Side-chain substitutions in a nanobody designed against a Pseudomonas protease

The target is a protease from Pseudomonas, possibly a single domain of it: MTPHTLSCKAALRLLATLTMFYGAMTMASSLRLADPSELVGHWQLQQAAQPGESCTLDLLQGSALGDGAECLSRWIGEAAVGWFPEPDGISITGREGSRVIFFSRQQEGLYEARLKSDGLIVLQRAAN

The starting binder is a nanobody, numbered sequentially along its chain: QVQLQESGGGLVQAGGSLRLSCTASGRTSSVNTVGWFRQAPGKDREFVAAILRVVGITDNAGSVKGRFTISRDNAKNTVYLQMNSLKPEDTAVYYCAATSLLVTRDPSLYDYWGQGTQVTVSS

Structure prediction before any mutation:
Amino acid sequence: MTPHTLSCKAALRLLATLTMFYGAMTMASSLRLADPSELVGHWQLQQAAQPGESCTLDLLQGSALGDGAECLSRWIGEAAVGWFPEPDGISITGREGSRVIFFSRQQEGLYEARLKSDGLIVLQRAAN
Amino acid sequence: QVQLQESGGGLVQAGGSLRLSCTASGRTSSVNTVGWFRQAPGKDREFVAAILRVVGITDNAGSVKGRFTISRDNAKNTVYLQMNSLKPEDTAVYYCAATSLLVTRDPSLYDYWGQGTQVTVSS
């Protein structure tokens, strides 16, 4: 085979390799676990049954909860102490470290969870 | 910037129905809650209903509960207010409003407002 034919085969293999690499990068990026620093900040909680009864919830560095932890604790009926990110949401942890409620991601900055009463609550990143 | 356009207002007999639409355009990613407010001549602006678009949480004022239903079609960036069993007291200019916040009845927390659509309910 002439040098011209070998160049075509090499270019095709390089192109296929780059396409596979690029595709893999894109898939990996879409499945990544959120960095905790992306979630740290001020959030709002709202219950669907009582939309006028909302609370703030602060997600702090070091997996700690700030303002609003007591409000959330009252709604779920047990202590909400910490948090950590998961690929599909945010887990809230109790005093012994186990998950007490899970907020499922609905879109960037908006999550939902179900109380034991089957009541819907939402967690949304505060504007500004 | 977000622009809101209401449609569907008009004249209807008491007991009748109307469907209002509110279509959002512009930076609609900042539109989380859409609300309907109304203002009759000589009265203060009154909360009617609101919906959190992504999750579908709704809130309705007591005066319209059971008669008005708020819903959305997120693919069309549109929120609907189905108004049934209309009464002369429902006569007002109806305004669509939007905010990046969760559902709220406080008009001061809504950042974007439509031009309004007139609803007139005749006896």

All structures and effects on binding described here are computed predictions that only experiment could confirm.

The first mutant is L52->V/S100->Q, in CDR2 and CDR3. Its parent, the starting nanobody, cannot be placed reliably on the target, so the original contacts are unknown. If this pair is introduced, binding is predicted to weaken. The mutant has no dependable pose either, leaving the result unexplained.

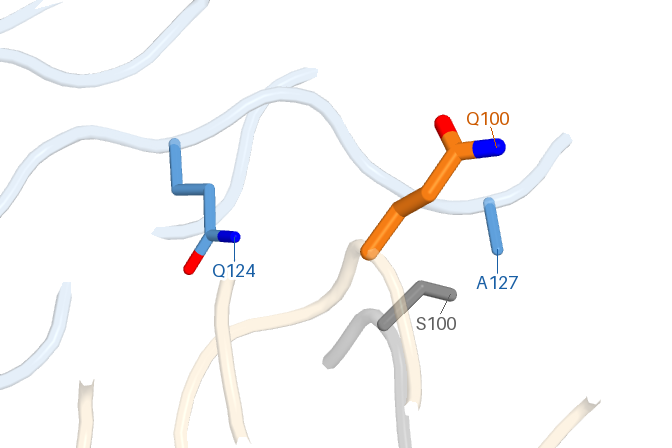
S100->Q near target Q124 and A127, with the old side chain gray, the new one orange and target residues blue. In every panel, a dashed line is a polar contact in that particular model; the text counts only contacts that most of the models share.

S100->Y/L102->T places an aromatic ring and a small polar side chain in CDR3 of the same parent. This mutant looks like a worse binder in the prediction, and its placement is too uncertain to suggest why.

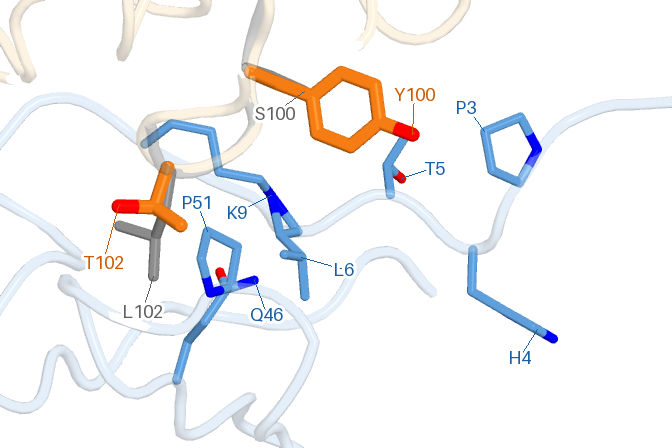
S100->Y/L102->T near target H4, L6, Q46 and P51, with the parent laid onto the mutant's pose.

D59->S/S100->A/L101->F removes a charge from CDR2 and makes CDR3 more hydrophobic. Following these mutations, the modelled complex is less stable. There are again no trustworthy contacts to interpret, and the starting sequence remains the parent.

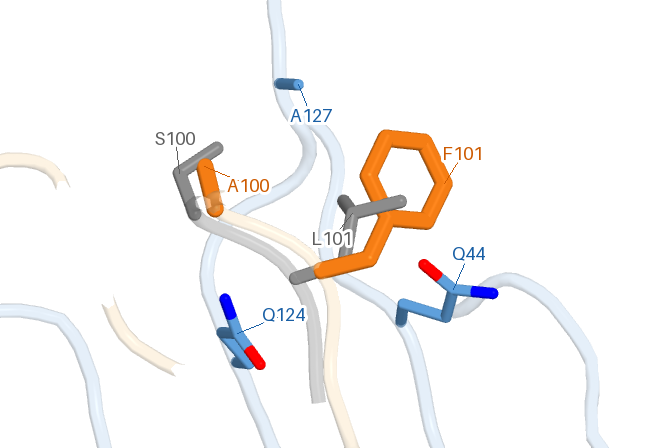
S100->A/L101->F near target Q44, Q124 and A127, with the parent laid onto the mutant's pose.

L101->Q exchanges a CDR3 leucine of unknown contacts for a polar amide. The change is predicted to help binding, and the mutant becomes the parent. A defined pose emerges, in which binder Q101 grazes target Q44 and Q124. Glutamine plausibly suits these polar neighbours better than leucine or phenylalanine, although such light contact is only a partial explanation.

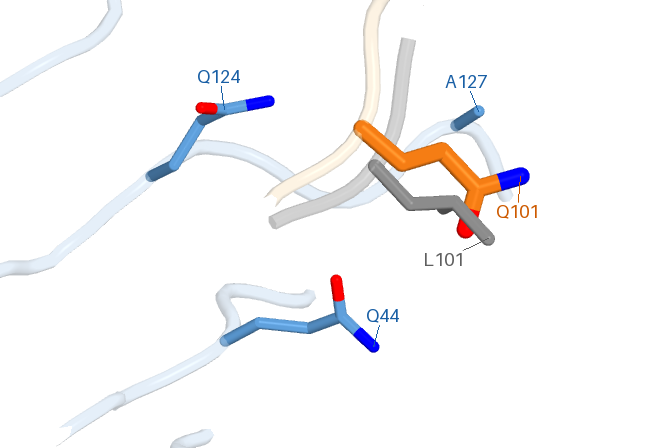
L101->Q beside target Q44, Q124 and A127.

V103->Y enlarges a CDR3 residue that forms a backbone hydrogen bond with target Q46. Carrying it, the nanobody is expected to be a far weaker binder than the parent. It no longer has a clear position on the target, perhaps because the ring cannot fit while the backbone stays within bonding distance.

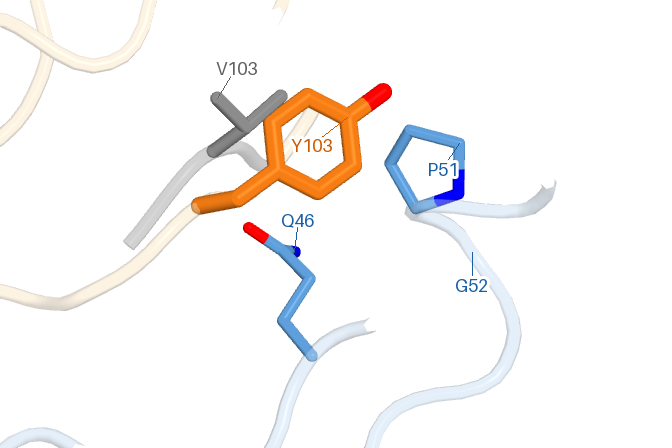
V103->Y near target Q46, P51 and G52, with the mutant laid onto the parent's pose.

L102->M replaces a leucine that rests against target Q44, Q46, V122 and Q124. With this mutation present, the binder's predicted hold loosens sharply, and the pose becomes uncertain. Since methionine is also hydrophobic, the site appears to depend on the branched shape of leucine.

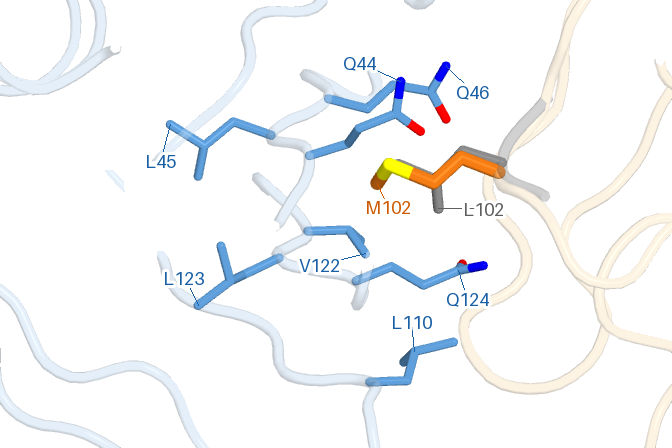
L102->M among target Q44, Q46, V122 and Q124.

L52->D/V55->A/L102->R alters that same leucine and two CDR2 residues that touch target V122. If these are introduced, computed binding weakens greatly, and no reliable pose remains. Burying charges near a valine is probably costly, but the individual effects cannot be separated.

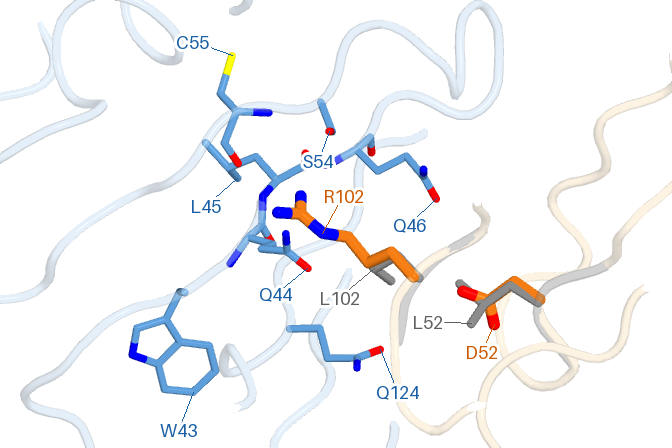
L52->D/L102->R near target W43, Q44, Q46 and Q124, with the mutant laid onto the parent's pose.

The next mutant is I57->L/T99->R/V103->I. In the parent, I57 lies against target A48 and V122, T99 has no persistent contact, and V103 makes the backbone hydrogen bond to target Q46. The modelled mutant looks like a better binder, and all three mutations are carried forward. Binder L57 keeps the old contacts and also reaches target Q46 and P51, I103 preserves the hydrogen bond, and R99 finds no steady partner. Nearby, binder V55 meets target E112, while binder L102 leaves target V122 and gains a backbone hydrogen bond to target Q124. The broader packing of L57 may contribute, though no mutation is tested alone.

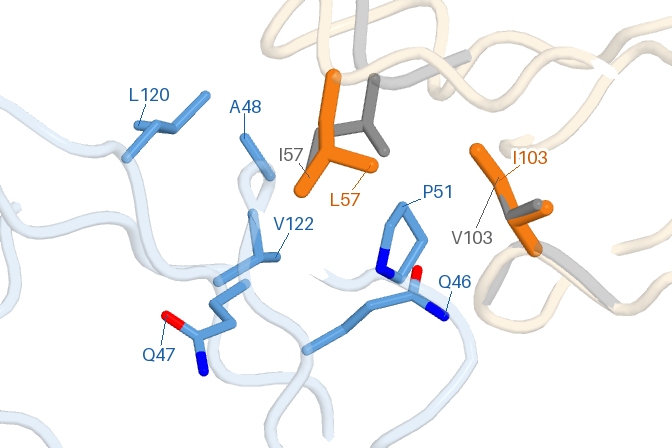
I57->L/V103->I beside target Q46, A48, P51 and V122.

N32->K replaces a CDR1 asparagine that hydrogen bonds to target Q107. Following the mutation, the complex is predicted to be much less stable, and its geometry is no longer defined. Lysine, longer and charged, probably cannot reproduce the bond made by the short amide.

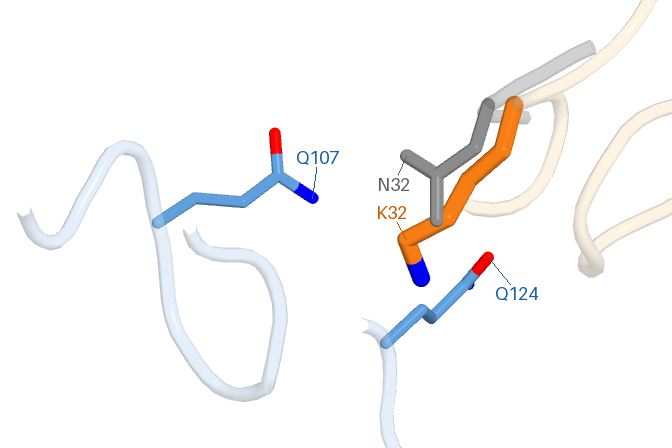
N32->K near target Q107 and Q124.

V55->A/Q101->E/L102->W changes three contacting residues. Binder V55 touches target Q106 and E112, binder Q101 now lies against target A127 and hydrogen bonds to its backbone, and binder L102 sits among target Q44, Q46 and Q124. The combination badly hurts predicted binding and leaves no credible pose. Lost packing, a new charge and an oversized ring could each be responsible.

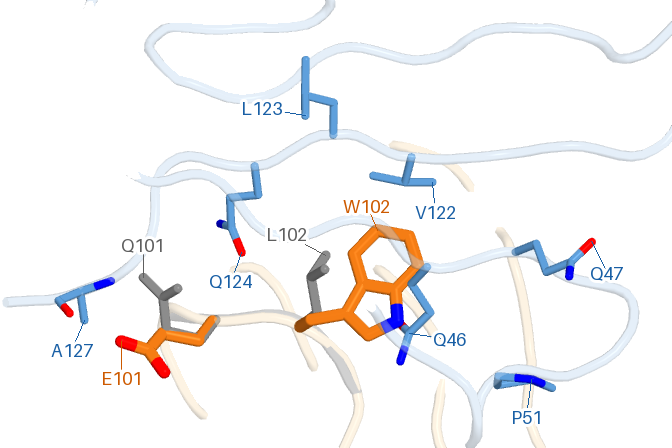
Q101->E/L102->W near target Q46, Q124 and A127, with the mutant laid onto the parent's pose.

N32->D/L52->Y affects the hydrogen bond to target Q107 and the contact with target V122, respectively. Carrying both, the nanobody is expected to bind far more weakly than the parent. It cannot be positioned with confidence, possibly because aspartate lacks the amide's hydrogen bond donor or because tyrosine crowds the interface.

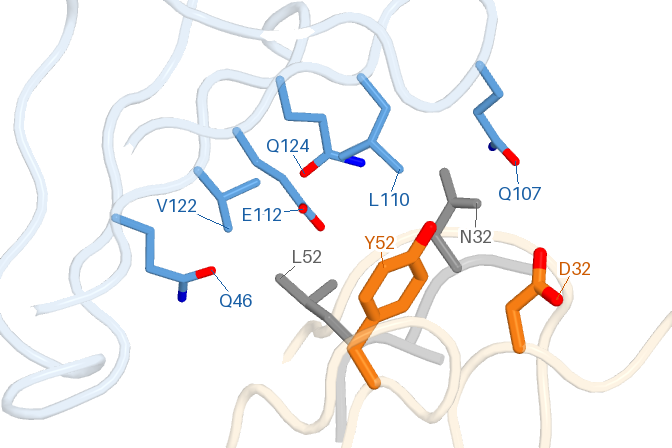
N32->D/L52->Y near target Q107, L110 and V122.

L52->T/V54->T/Q101->E alters the binder residues touching target V122, L110 and A127, respectively. With these present, the modelled hold loosens greatly and the pose is unresolved. The threonines bring hydroxyls to hydrophobic contacts, and the glutamate side chain cannot donate a hydrogen bond to a backbone carbonyl. Any of these might account for the loss.

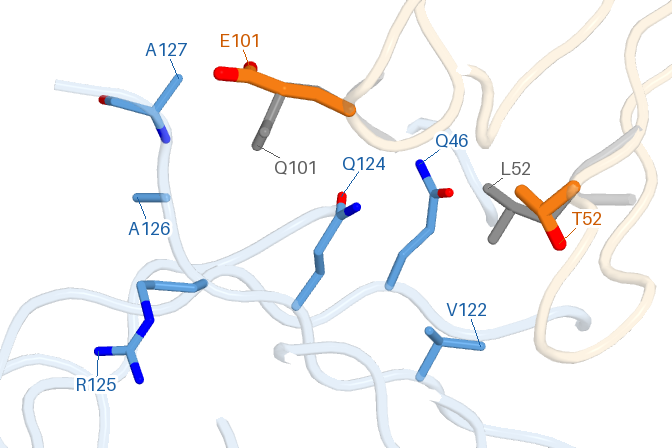
L52->T/Q101->E near target V122, Q124 and A127, with the mutant laid onto the parent's pose.

L57->F puts a ring where leucine contacts target Q46, A48, P51 and V122. If it is introduced, binding is predicted to weaken. The pose survives, and F57 keeps those partners and adds target Q47. Binder L102 regains target V122, while binder V55 loses target E112. The ring may shift the neighbouring side chains unfavorably, but the contacts do not clearly explain the decline.

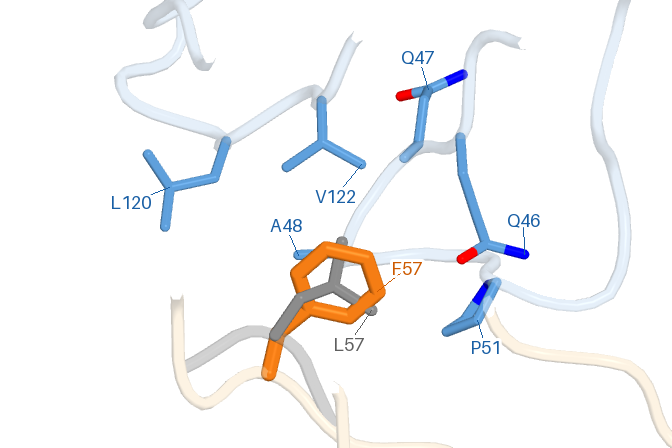
L57->F against target Q46, Q47, A48, P51 and V122.

L52->I/V55->I/L102->V makes conservative exchanges at residues that touch, in turn, target V122, target Q106 and E112, and the target's cluster of Q44, Q46 and Q124. In the prediction this mutant looks like a much worse binder, with no settled placement. All three side chains remain aliphatic, which suggests that size and branching matter at one or more of these positions.

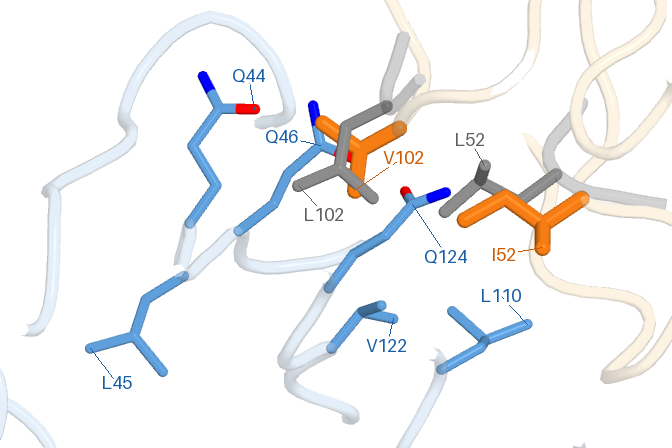
L52->I/L102->V near target Q44, Q46, V122 and Q124.

R53->P/L109->E changes a CDR2 and a CDR3 residue, neither in steady contact with the target. Following these mutations, the computed complex is more stable, and the mutant becomes the parent. The new residues make no lasting contact either, so the interface offers no explanation. Proline might stiffen CDR2, or the more negative net charge might be favorable.

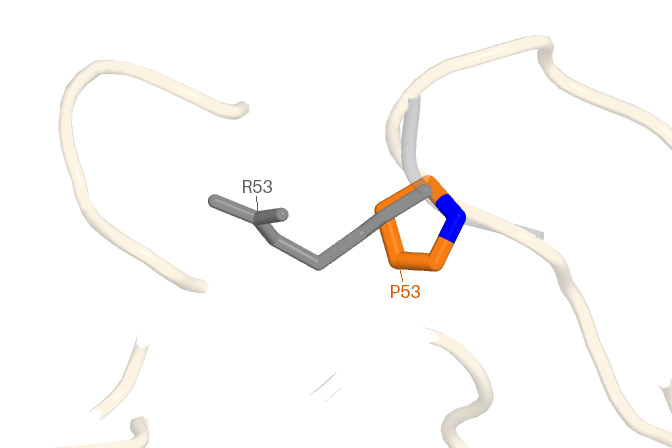
R53->P, with no target residue close enough to be drawn.

L52->M replaces the CDR2 leucine resting on target V122. The change helps predicted binding and is kept in the parent. Binder M52 still touches target V122, and binder V55 now reaches target L110. A flexible, unbranched side chain may let CDR2 settle more closely onto this hydrophobic patch.

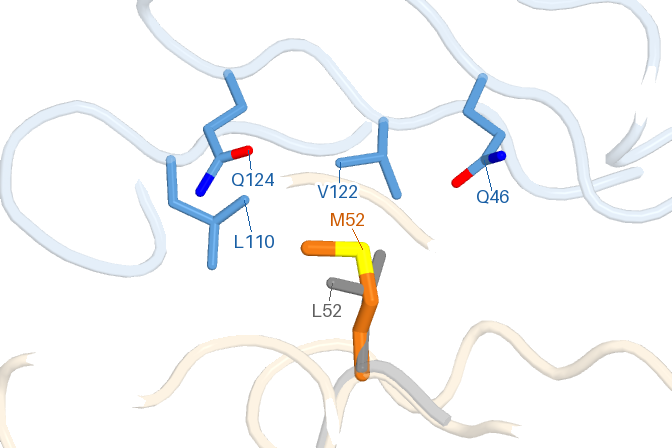
L52->M near target Q46, L110, V122 and Q124.

V54->N puts an amide where valine leans on target L110. Carrying it, the nanobody is predicted to be a far weaker binder than the parent. Binder N54 forms a hydrogen bond to target Q107 but gives up the contact with target L110, and binder Q101 loses its bond to the backbone of target A127. The new polar interaction apparently does not repay these losses.

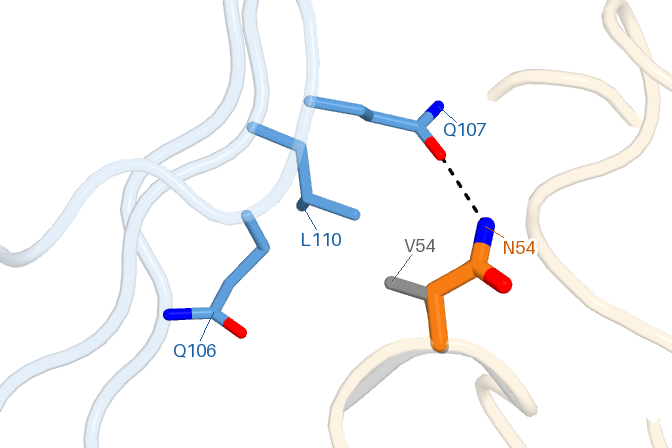
V54->N beside target Q106, Q107 and L110.

The best design overall carries L52->M/R53->P/I57->L/T99->R/L101->Q/V103->I/L109->E. It has a confidently modelled interface and is predicted to bind far better than the starting nanobody. Its sequence is: QVQLQESGGGLVQAGGSLRLSCTASGRTSSVNTVGWFRQAPGKDREFVAAIMPVVGLTDNAGSVKGRFTISRDNAKNTVYLQMNSLKPEDTAVYYCAARSQLITRDPSEYDYWGQGTQVTVSS

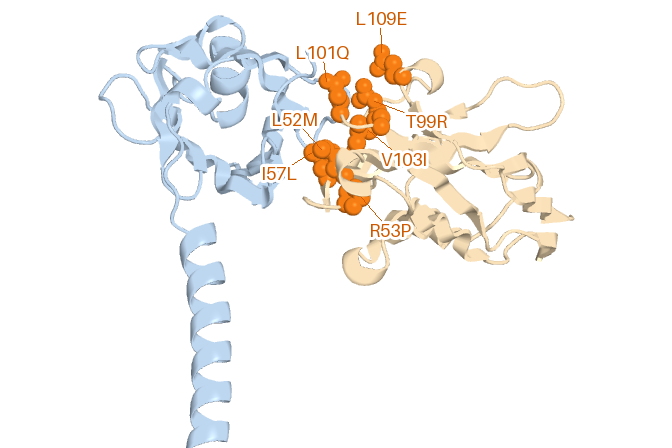
The whole final complex, with the target pale blue, the binder pale orange and the side chains that differ from the start as orange spheres.

The predictions favor a binder that covers the target's exposed strands with closely fitted hydrophobic side chains and anchors itself with hydrogen bonds. CDR2 supplies most of the hydrophobic contact: M52 on target V122, V54 on target L110, V55 on target Q106, L110 and V122, and L57 across target Q46, Q47, A48 and V122. Binder D59 also touches target P51. Methionine is preferred to leucine at binder position 52, valine to asparagine at 54, and leucine to phenylalanine at 57.

In CDR3, the favored arrangement has backbone hydrogen bonds from S100 and L102 to target Q124 and from I103 to target Q46. It calls for leucine at binder position 102, lying against target Q44, L45, Q46 and Q124, and a compact aliphatic residue at 103. Neutral amides suit the polar contacts, with binder Q101 bonding to the backbone of target A127 and, in CDR1, N32 to target Q107.

The predictions argue against aromatic rings at binder positions 57 and 103, lysine at 32, a polar residue at 54, and even a mild replacement of L102. Charges at 52 and 101 also appear unfavorable, although they occur only alongside other mutations.